Interviewer: The target is a bacterial nucleoid DNA-binding protein: MNKQELLEAVASQTGTSKSAAEESINAVLATVLTEVSAGHAVQLIGFGTFGRGERAARTGRNPQTGEAVDIAAAKTVKFTAGKAFKDAVNAS

The starting design is an antibody Fv, numbered sequentially along each chain: VH: QITLKESGPTLVKPTQTLTLTCTVSGFSSNGYEDHWIRQPPGKALEWLGVIHVFDITFYNAAFMSRLTITKDNSKNQVVLTMNNMDPVDTATYYCARAEVPTREIEYWGQGTLVTVSS VL: DIQMTQSPSSLSASVGDRVTITCKASQDIEKRLAWYQQKPGKAPKLLIYDASSRYTGVPDRFSGSGYGTDFTFTISSLQPEDIATYFCQQYRSFRGTFGQGTKLEIK

In silico complex, binder last:
Amino acid sequence: MNKQELLEAVASQTGTSKSAAEESINAVLATVLTEVSAGHAVQLIGFGTFGRGERAARTGRNPQTGEAVDIAAAKTVKFTAGKAFKDAVNAS
Amino acid sequence: QITLKESGPTLVKPTQTLTLTCTVSGFSSNGYEDHWIRQPPGKALEWLGVIHVFDITFYNAAFMSRLTITKDNSKNQVVLTMNNMDPVDTATYYCARAEVPTREIEYWGQGTLVTVSS
Amino acid sequence: DIQMTQSPSSLSASVGDRVTITCKASQDIEKRLAWYQQKPGKAPKLLIYDASSRYTGVPDRFSGSGYGTDFTFTISSLQPEDIATYFCQQYRSFRGTFGQGTKLEIK
Repeated sequence: MNKQELLEAVASQTGTSKSAAEESINAVLATVLTEVSAGHAVQLIGFGTFGRGERAARTGRNPQTGEAVDIAAAKTVKFTAGKAFKDAVNAS
Repeated sequence: QITLKESGPTLVKPTQTLTLTCTVSGFSSNGYEDHWIRQPPGKALEWLGVIHVFDITFYNAAFMSRLTITKDNSKNQVVLTMNNMDPVDTATYYCARAEVPTREIEYWGQGTLVTVSS
Repeated sequence: DIQMTQSPSSLSASVGDRVTITCKASQDIEKRLAWYQQKPGKAPKLLIYDASSRYTGVPDRFSGSGYGTDFTFTISSLQPEDIATYFCQQYRSFRGTFGQGTKLEIK
């Protein structure tokens, strides 16, 4: 299912136009992205939590040469599924 | 360090479509959102719309039937298209940039005056 | 949409005066408010973000305060170069709306 198919499904479920569904879904996506980029979590109880993680700076190895290389610290994006979501996936 | 420059026609006839291009120079390590804002002569700033990451757009409701904002990442350009221009649309048009985490508009283009006249 | 009501619409003051401009939001915007300075024929410049944080290079005489719906911008001691129009903008929404502006003149 791609974004366009998701929009059609949401519009059908809510009895709204595809344009109205698109506006709402775009606002959700932009809000989650903005909050996580600022270091804030977005928690949807039962569903899961979108958050920002960190990867510490470390020394790795060049797979071509075997030489040590420095790998800079980075910010990451993570989603942690809630219990209800995990349970629903297992029951199917 | 980030610079924005608007380019396009300065004179448009009523009913014509306006296309303005914002060319962005410089480097940003963060995601960004790009805005179009206009200012009629001697009047207040009027927000038109924004294009966010993933090409997600939001428009001012008063204009959304005739506005389109798009990106051309190969040219570092943000394009405003506004249909059915009217003399009341005469204004200086600005492009502006905010970074995604913080969202305040930090960088403004110099603006370009667009006159809509018969 | 969130409406920003800015007052006064114009203001005349003397060099050295304390100047106060207010913005009121039609709904809660937390601290997501910026203040811009626009000189005639120029693009706006960011002065204050997050209601009270000065942008880089902005003189200490410029300050901001507020949270929620009521916001204040202050110039502690007006200078001749501060002649401009000042705008507030909320960016709590992706549809960032501006106040109507305050034209500041020096007597």

How does it sit?

Designer: All structures and binding effects here are computed, not measured. The antibody lies against a helical stretch of the target. Heavy-chain V53, F54 and V100 gather around target L33, heavy-chain I56 and F58 together cover target N26, L29, A27 and A30, and heavy-chain P101 and R103 meet target S37 and T34. Light-chain F94 touches target A30 and T31, while light-chain R95 forms a salt bridge with target E23.

Interviewer: With that as our template, heavy-chain F54L/P101S changes residues touching target L33 and S37. Is it favourable for binding?

Designer: Yes, it is predicted to be favourable, and it becomes the template. Leucine stays on target L33, and serine reaches target A38 as well as S37. Serine may let the loop settle more comfortably, but this variant cannot separate the two mutations.

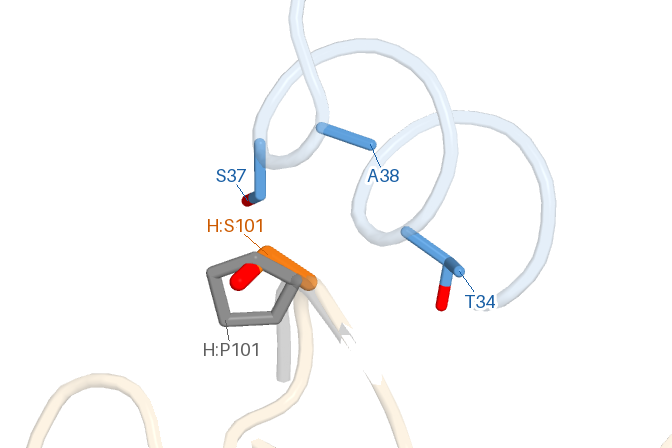
Heavy-chain P101S, with the old side chain gray, the new one orange, and target T34, S37 and A38 blue. In every panel, a dashed line is a polar contact in that particular model; the text follows the consensus of the predictions, so the two can differ.

Interviewer: Heavy-chain V53 rests on target L33. Does the V53P variant lose affinity?

Designer: No, it gains predicted affinity and is carried forward. Proline keeps that contact and heavy-chain I56 picks up target A30, although heavy-chain H52 loses its packing on target A30 and its hydrogen bond to T34. Proline restricts the backbone, which may hold this loop in a useful shape.

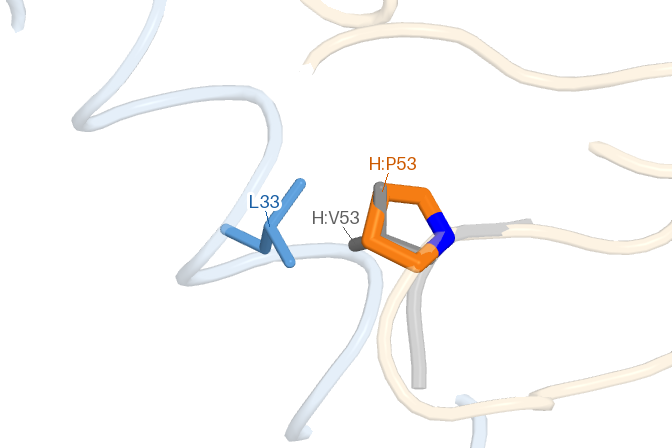
Heavy-chain V53P beside target L33.

Interviewer: Light-chain F94 now touches target A30 and T34. Would F94W be a stronger or weaker candidate?

Designer: Weaker, by prediction, so the template stays. Tryptophan covers target A27, A30 and T31 and hydrogen-bonds to T31, but heavy-chain P53 and I56 lose target L33 and A30, respectively. The larger ring may nudge the helix away from the heavy chain.

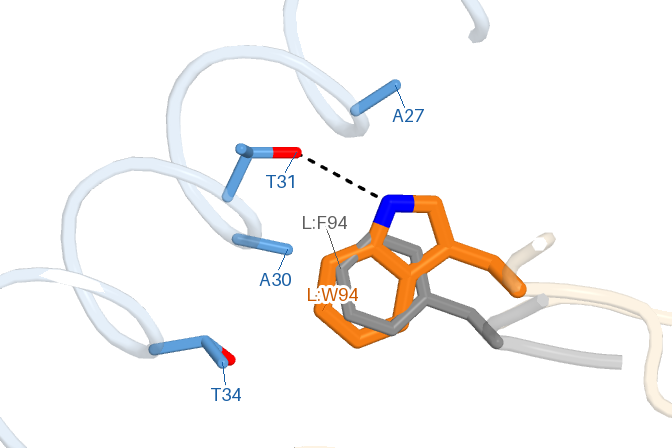
Light-chain F94W with target A27, A30, T31 and T34.

Interviewer: Heavy-chain S101 contacts target S37 and A38, while light-chain R32 grazes target E35. Is heavy-chain S101T/light-chain R32Y favourable?

Designer: No, it is computed to be unfavourable. Threonine keeps serine's contacts, tyrosine finds no lasting partner, and heavy-chain R103 leaves target T34. Threonine's branching might disturb the loop, though either mutation could be responsible.

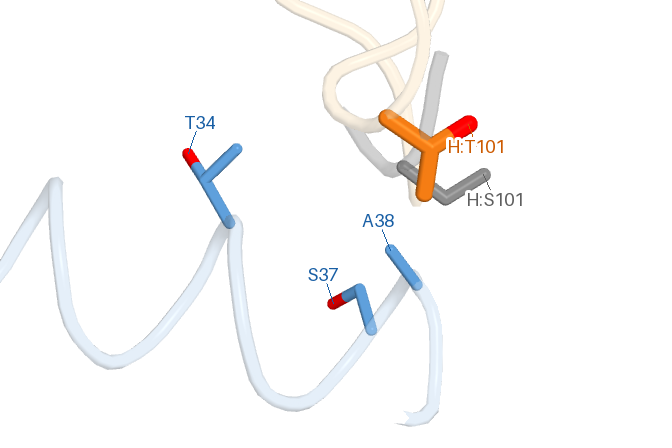
Heavy-chain S101T with target T34, S37 and A38.

Interviewer: Heavy-chain I56 lies on target N26, L29 and A30, and light-chain F94 on target A30 and T34. Does I56R/F94S lose affinity?

Designer: Yes, the predicted loss is large. No reliable pose emerges, so contacts cannot explain it. Replacing two hydrophobic side chains with a charged one and a small polar one plausibly strips away the packing around target A30.

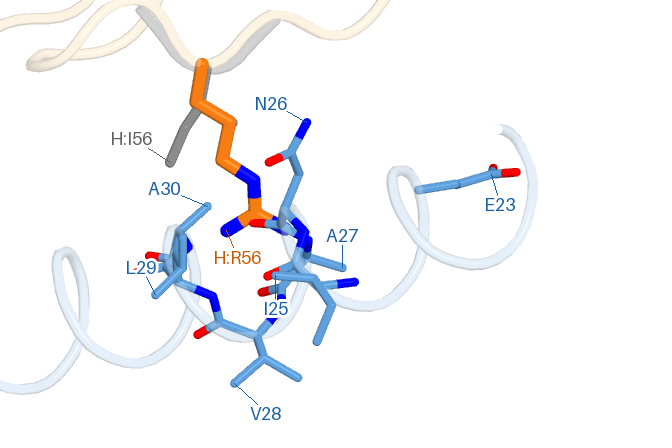
Heavy-chain I56R, laid onto the template's pose, with target residues including N26, L29 and A30.

Interviewer: Would heavy-chain I56H alone, at that patch of target N26, L29 and A30, be stronger or weaker?

Designer: Weaker, the modelling suggests. Histidine touches the same residues, so the difference may be chemical: a flat, polar ring probably suits the target's leucine and alanine less well than isoleucine does.

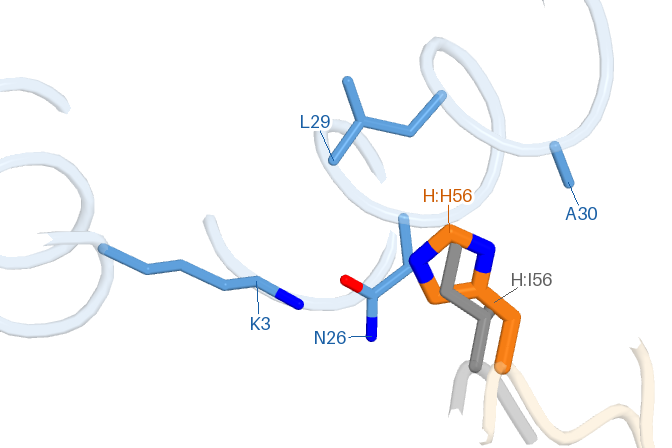
Heavy-chain I56H with target K3, N26, L29 and A30.

Interviewer: Is heavy-chain I56N, replacing the same isoleucine, a favourable change?

Designer: No, the prediction is unfavourable. Asparagine touches target N26 and hydrogen-bonds to its backbone, but gives up L29 and A30. The bond apparently does not repay the lost hydrophobic packing, and isoleucine stays.

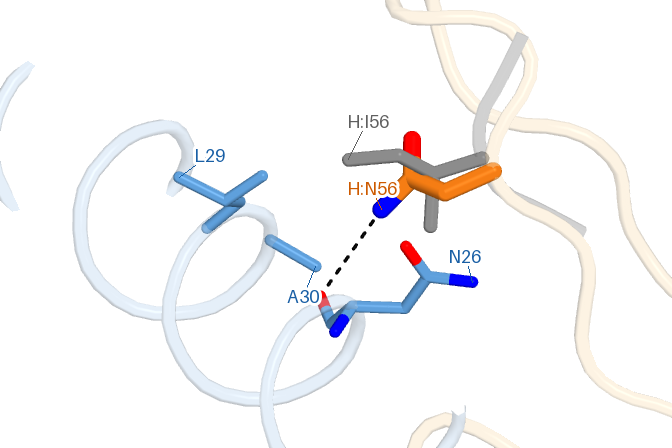
Heavy-chain I56N with target N26, L29 and A30.

Interviewer: Heavy-chain L54 leans on target L33. Does L54Y lose affinity?

Designer: Yes, predicted affinity falls. Tyrosine still touches target L33, so the contacts offer no explanation. A bulkier ring with a hydroxyl may fit that nonpolar surface less comfortably.

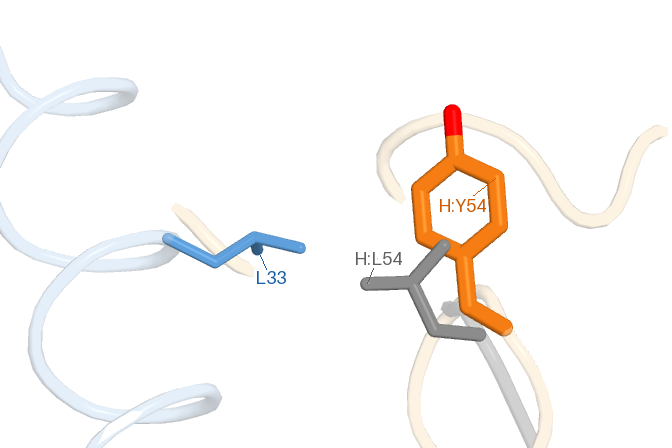
Heavy-chain L54Y beside target L33.

Interviewer: Heavy-chain P53 also meets target L33. Would P53W be stronger or weaker?

Designer: It is expected to be far weaker, and the complex cannot be placed with confidence. Tryptophan may be too large for a spot that accommodates valine or proline, and it removes proline's backbone restraint.

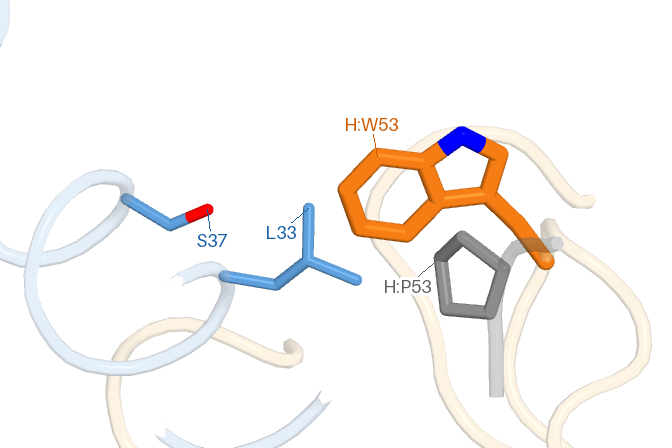
Heavy-chain P53W with target L33 and S37.

Interviewer: Heavy-chain H52 only brushes target T34 in this template. Is H52F favourable?

Designer: Yes, it is modelled as favourable, and it joins the template. Phenylalanine settles against target T34, although heavy-chain V100 slips off target L33. With histidine's hydrogen bond already gone, a nonpolar ring may make better use of the threonine's methyl group.

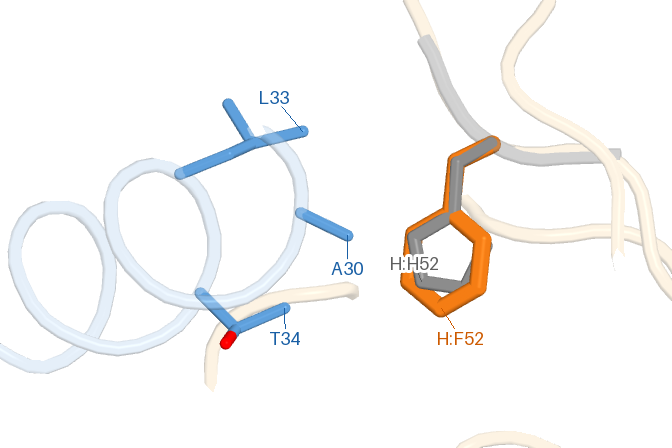
Heavy-chain H52F with target A30, L33 and T34.

Interviewer: Heavy-chain V100 now just skims target T34 and S37. Does V100L lose affinity?

Designer: No, predicted affinity is about the same, and the template keeps valine. The longer leucine reaches target L33, but that contact seems to add little.

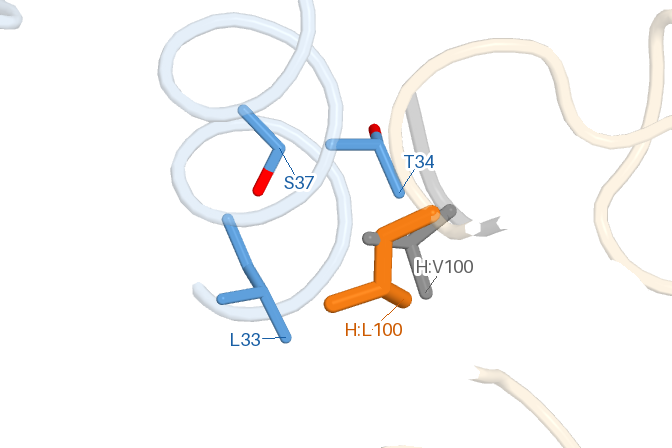
Heavy-chain V100L with target L33, T34 and S37.

Interviewer: Heavy-chain F52 sits on target T34, and light-chain F94 now on target A30 and T31. Would F52S/F94Y be stronger or weaker?

Designer: Weaker, as computed. Serine only grazes target L33. Tyrosine touches target A30 and hydrogen-bonds to its backbone and to T34. Heavy-chain L54 and V100 gain target L33 as heavy-chain P53 loses it, and the valine's backbone bonds to target T34. Losing the heavy-chain ring may outweigh these new bonds, but neither mutation is tested alone.

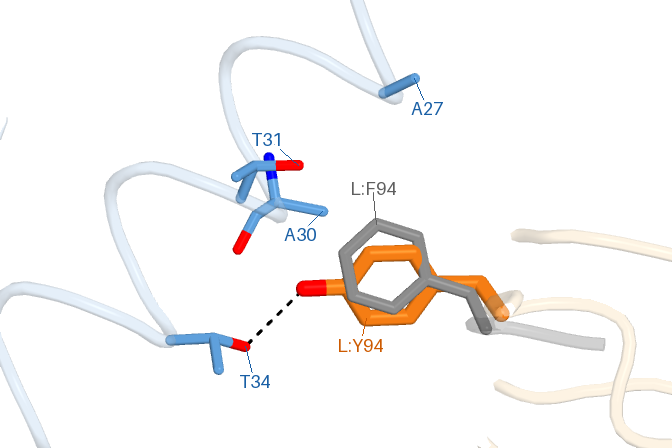
Light-chain F94Y with target A27, A30, T31 and T34.

Interviewer: Heavy-chain I56E/light-chain F94V replaces the isoleucine on target N26, L29 and A30 and the phenylalanine on target A30 and T31. Is affinity lost?

Designer: Yes, a large loss is predicted, with no trustworthy pose to inspect. Burying glutamate's charge would probably be costly, and valine may be too short to replace the ring. Their separate shares are unknown.

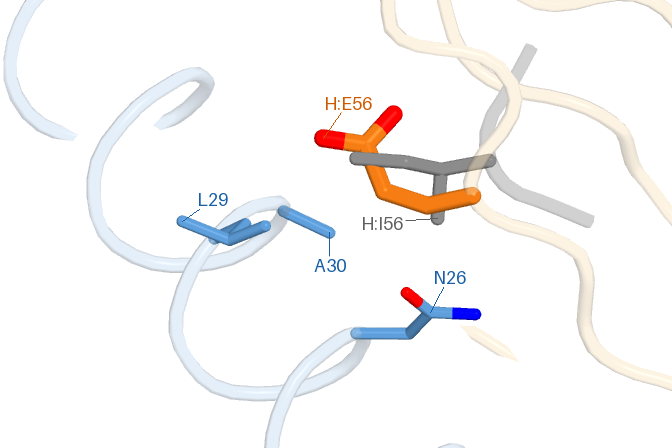
Heavy-chain I56E with target N26, L29 and A30.

Interviewer: Heavy-chain S101 and R103 contact target S37 and T34, respectively. Is S101G/R103P favourable?

Designer: No, it is predicted to be strongly unfavourable. Glycine makes only glancing contact with target T34, S37 and A38, and proline holds nothing steadily, although heavy-chain V100 regains target L33. Loosening the backbone at one point and constraining it nearby may reshape the loop.

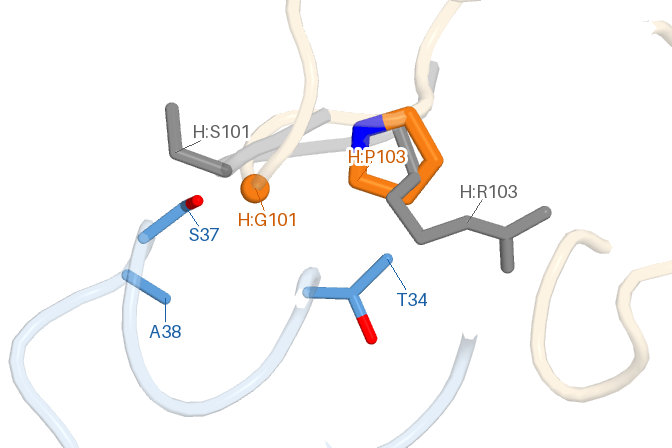
Heavy-chain S101G/R103P with target T34, S37 and A38.

Interviewer: Back at heavy-chain V100, with its faint contact to target T34 and S37, does V100S lose affinity?

Designer: Yes, computed affinity drops. Serine skims target L33, T34 and S37, while heavy-chain L54 and S101 gain target L33 and A38. Those contacts do not explain the drop. Since leucine is tolerated, hydrophobic character may matter here more than exact size.

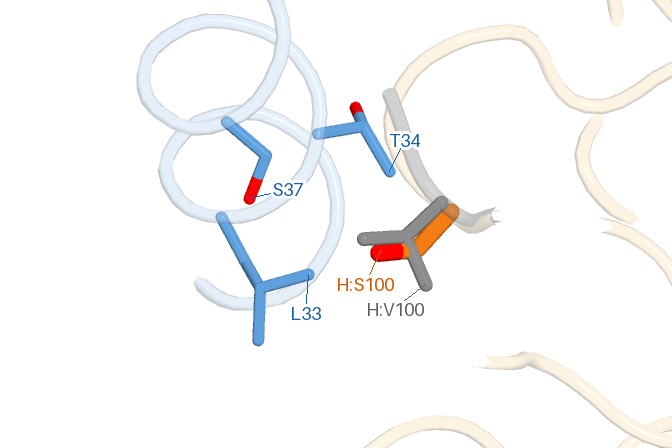
Heavy-chain V100S with target L33, T34 and S37.

Interviewer: Heavy-chain S101I replaces the serine on target S37. Stronger or weaker?

Designer: Weaker, in the prediction. Isoleucine touches target S37 and A38. The backbone of heavy-chain T57 bonds to target N26, heavy-chain V100 meets target L33, and light-chain R95 packs against target E23. However, heavy-chain R103 loses target T34, as in the variant carrying S101T, so branching may crowd the loop.

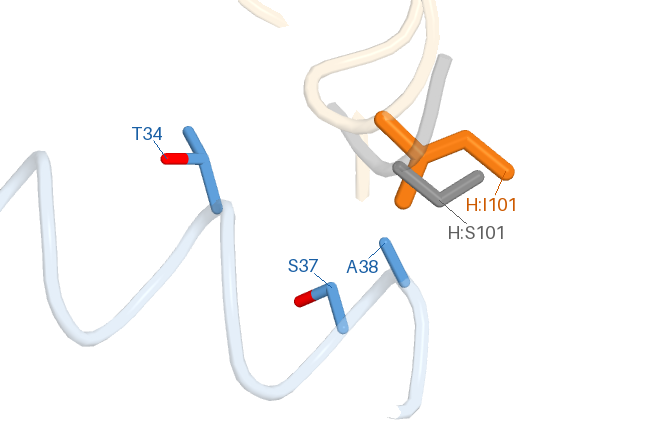
Heavy-chain S101I with target T34, S37 and A38.

Interviewer: Heavy-chain R103 lies against target T34. Is R103H favourable?

Designer: No, it is modelled as unfavourable. Histidine keeps that contact, and heavy-chain V100 and S101 gain target L33 and A38, so the cause is unclear. Arginine's long, flexible chain may follow the surface better than a short ring.

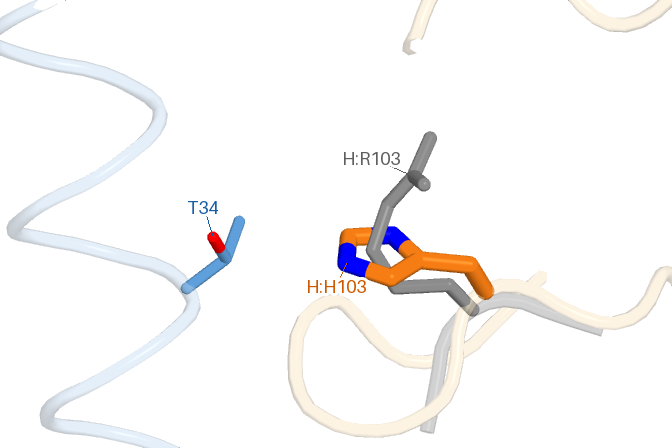
Heavy-chain R103H beside target T34.

Interviewer: Heavy-chain S101P restores the starting proline where serine touches target S37. Does it lose affinity?

Designer: Yes, affinity is expected to fall. Proline contacts target S37 and A38 and heavy-chain V100 gains target L33 and T34, but heavy-chain F52 comes off that threonine. Proline may stiffen the loop in a less suitable shape. This isolates a benefit of serine, at least in the current template.

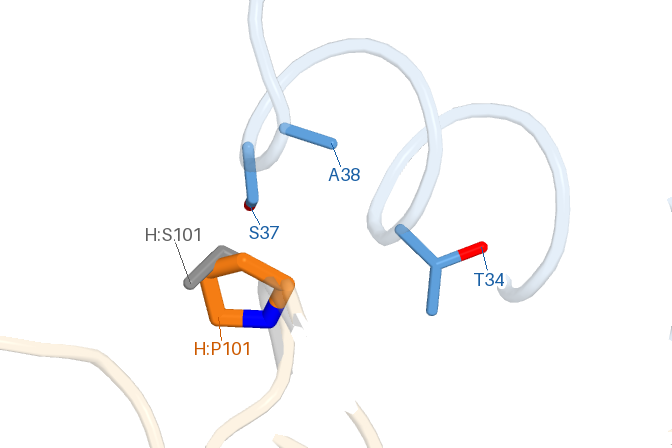
Heavy-chain S101P with target T34, S37 and A38.

Interviewer: Which design is best overall?

Designer: The one carrying heavy-chain H52F/V53P/F54L/P101S, with the light chain unchanged. It is predicted to bind far better than the start, with moderate confidence in its interface. Its sequence is: VH: QITLKESGPTLVKPTQTLTLTCTVSGFSSNGYEDHWIRQPPGKALEWLGVIFPLDITFYNAAFMSRLTITKDNSKNQVVLTMNNMDPVDTATYYCARAEVSTREIEYWGQGTLVTVSS VL: DIQMTQSPSSLSASVGDRVTITCKASQDIEKRLAWYQQKPGKAPKLLIYDASSRYTGVPDRFSGSGYGTDFTFTISSLQPEDIATYFCQQYRSFRGTFGQGTKLEIK

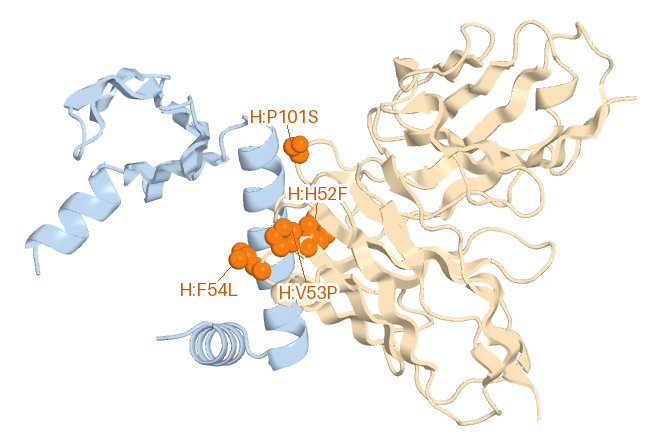
The whole final complex, with the target pale blue, the binder pale orange and side chains that differ from the start as orange spheres.

Interviewer: What does this target want from a binder?

Designer: The predictions favour closely fitted, mostly nonpolar packing along its helix. Hydrophobic heavy-chain I56 covers target N26, L29 and A30, light-chain F94 lays a ring on target A30 and T31, and heavy-chain F52 lays another on target T34. Compact heavy-chain P53 meets target L33. Small, unbranched heavy-chain S101 suits target S37, and long heavy-chain R103 reaches target T34. Heavy-chain F58 and the salt bridge from light-chain R95 to target E23 complete the interface, though no variant tests them.

Nearby, the predictions prefer leucine to tyrosine at heavy-chain 54, and valine or leucine to serine at heavy-chain 100. They argue against polar residues at heavy-chain 56, tryptophan at heavy-chain 53 or light-chain 94, and branching or proline at heavy-chain 101. In these models, a new hydrogen bond does not make up for lost packing.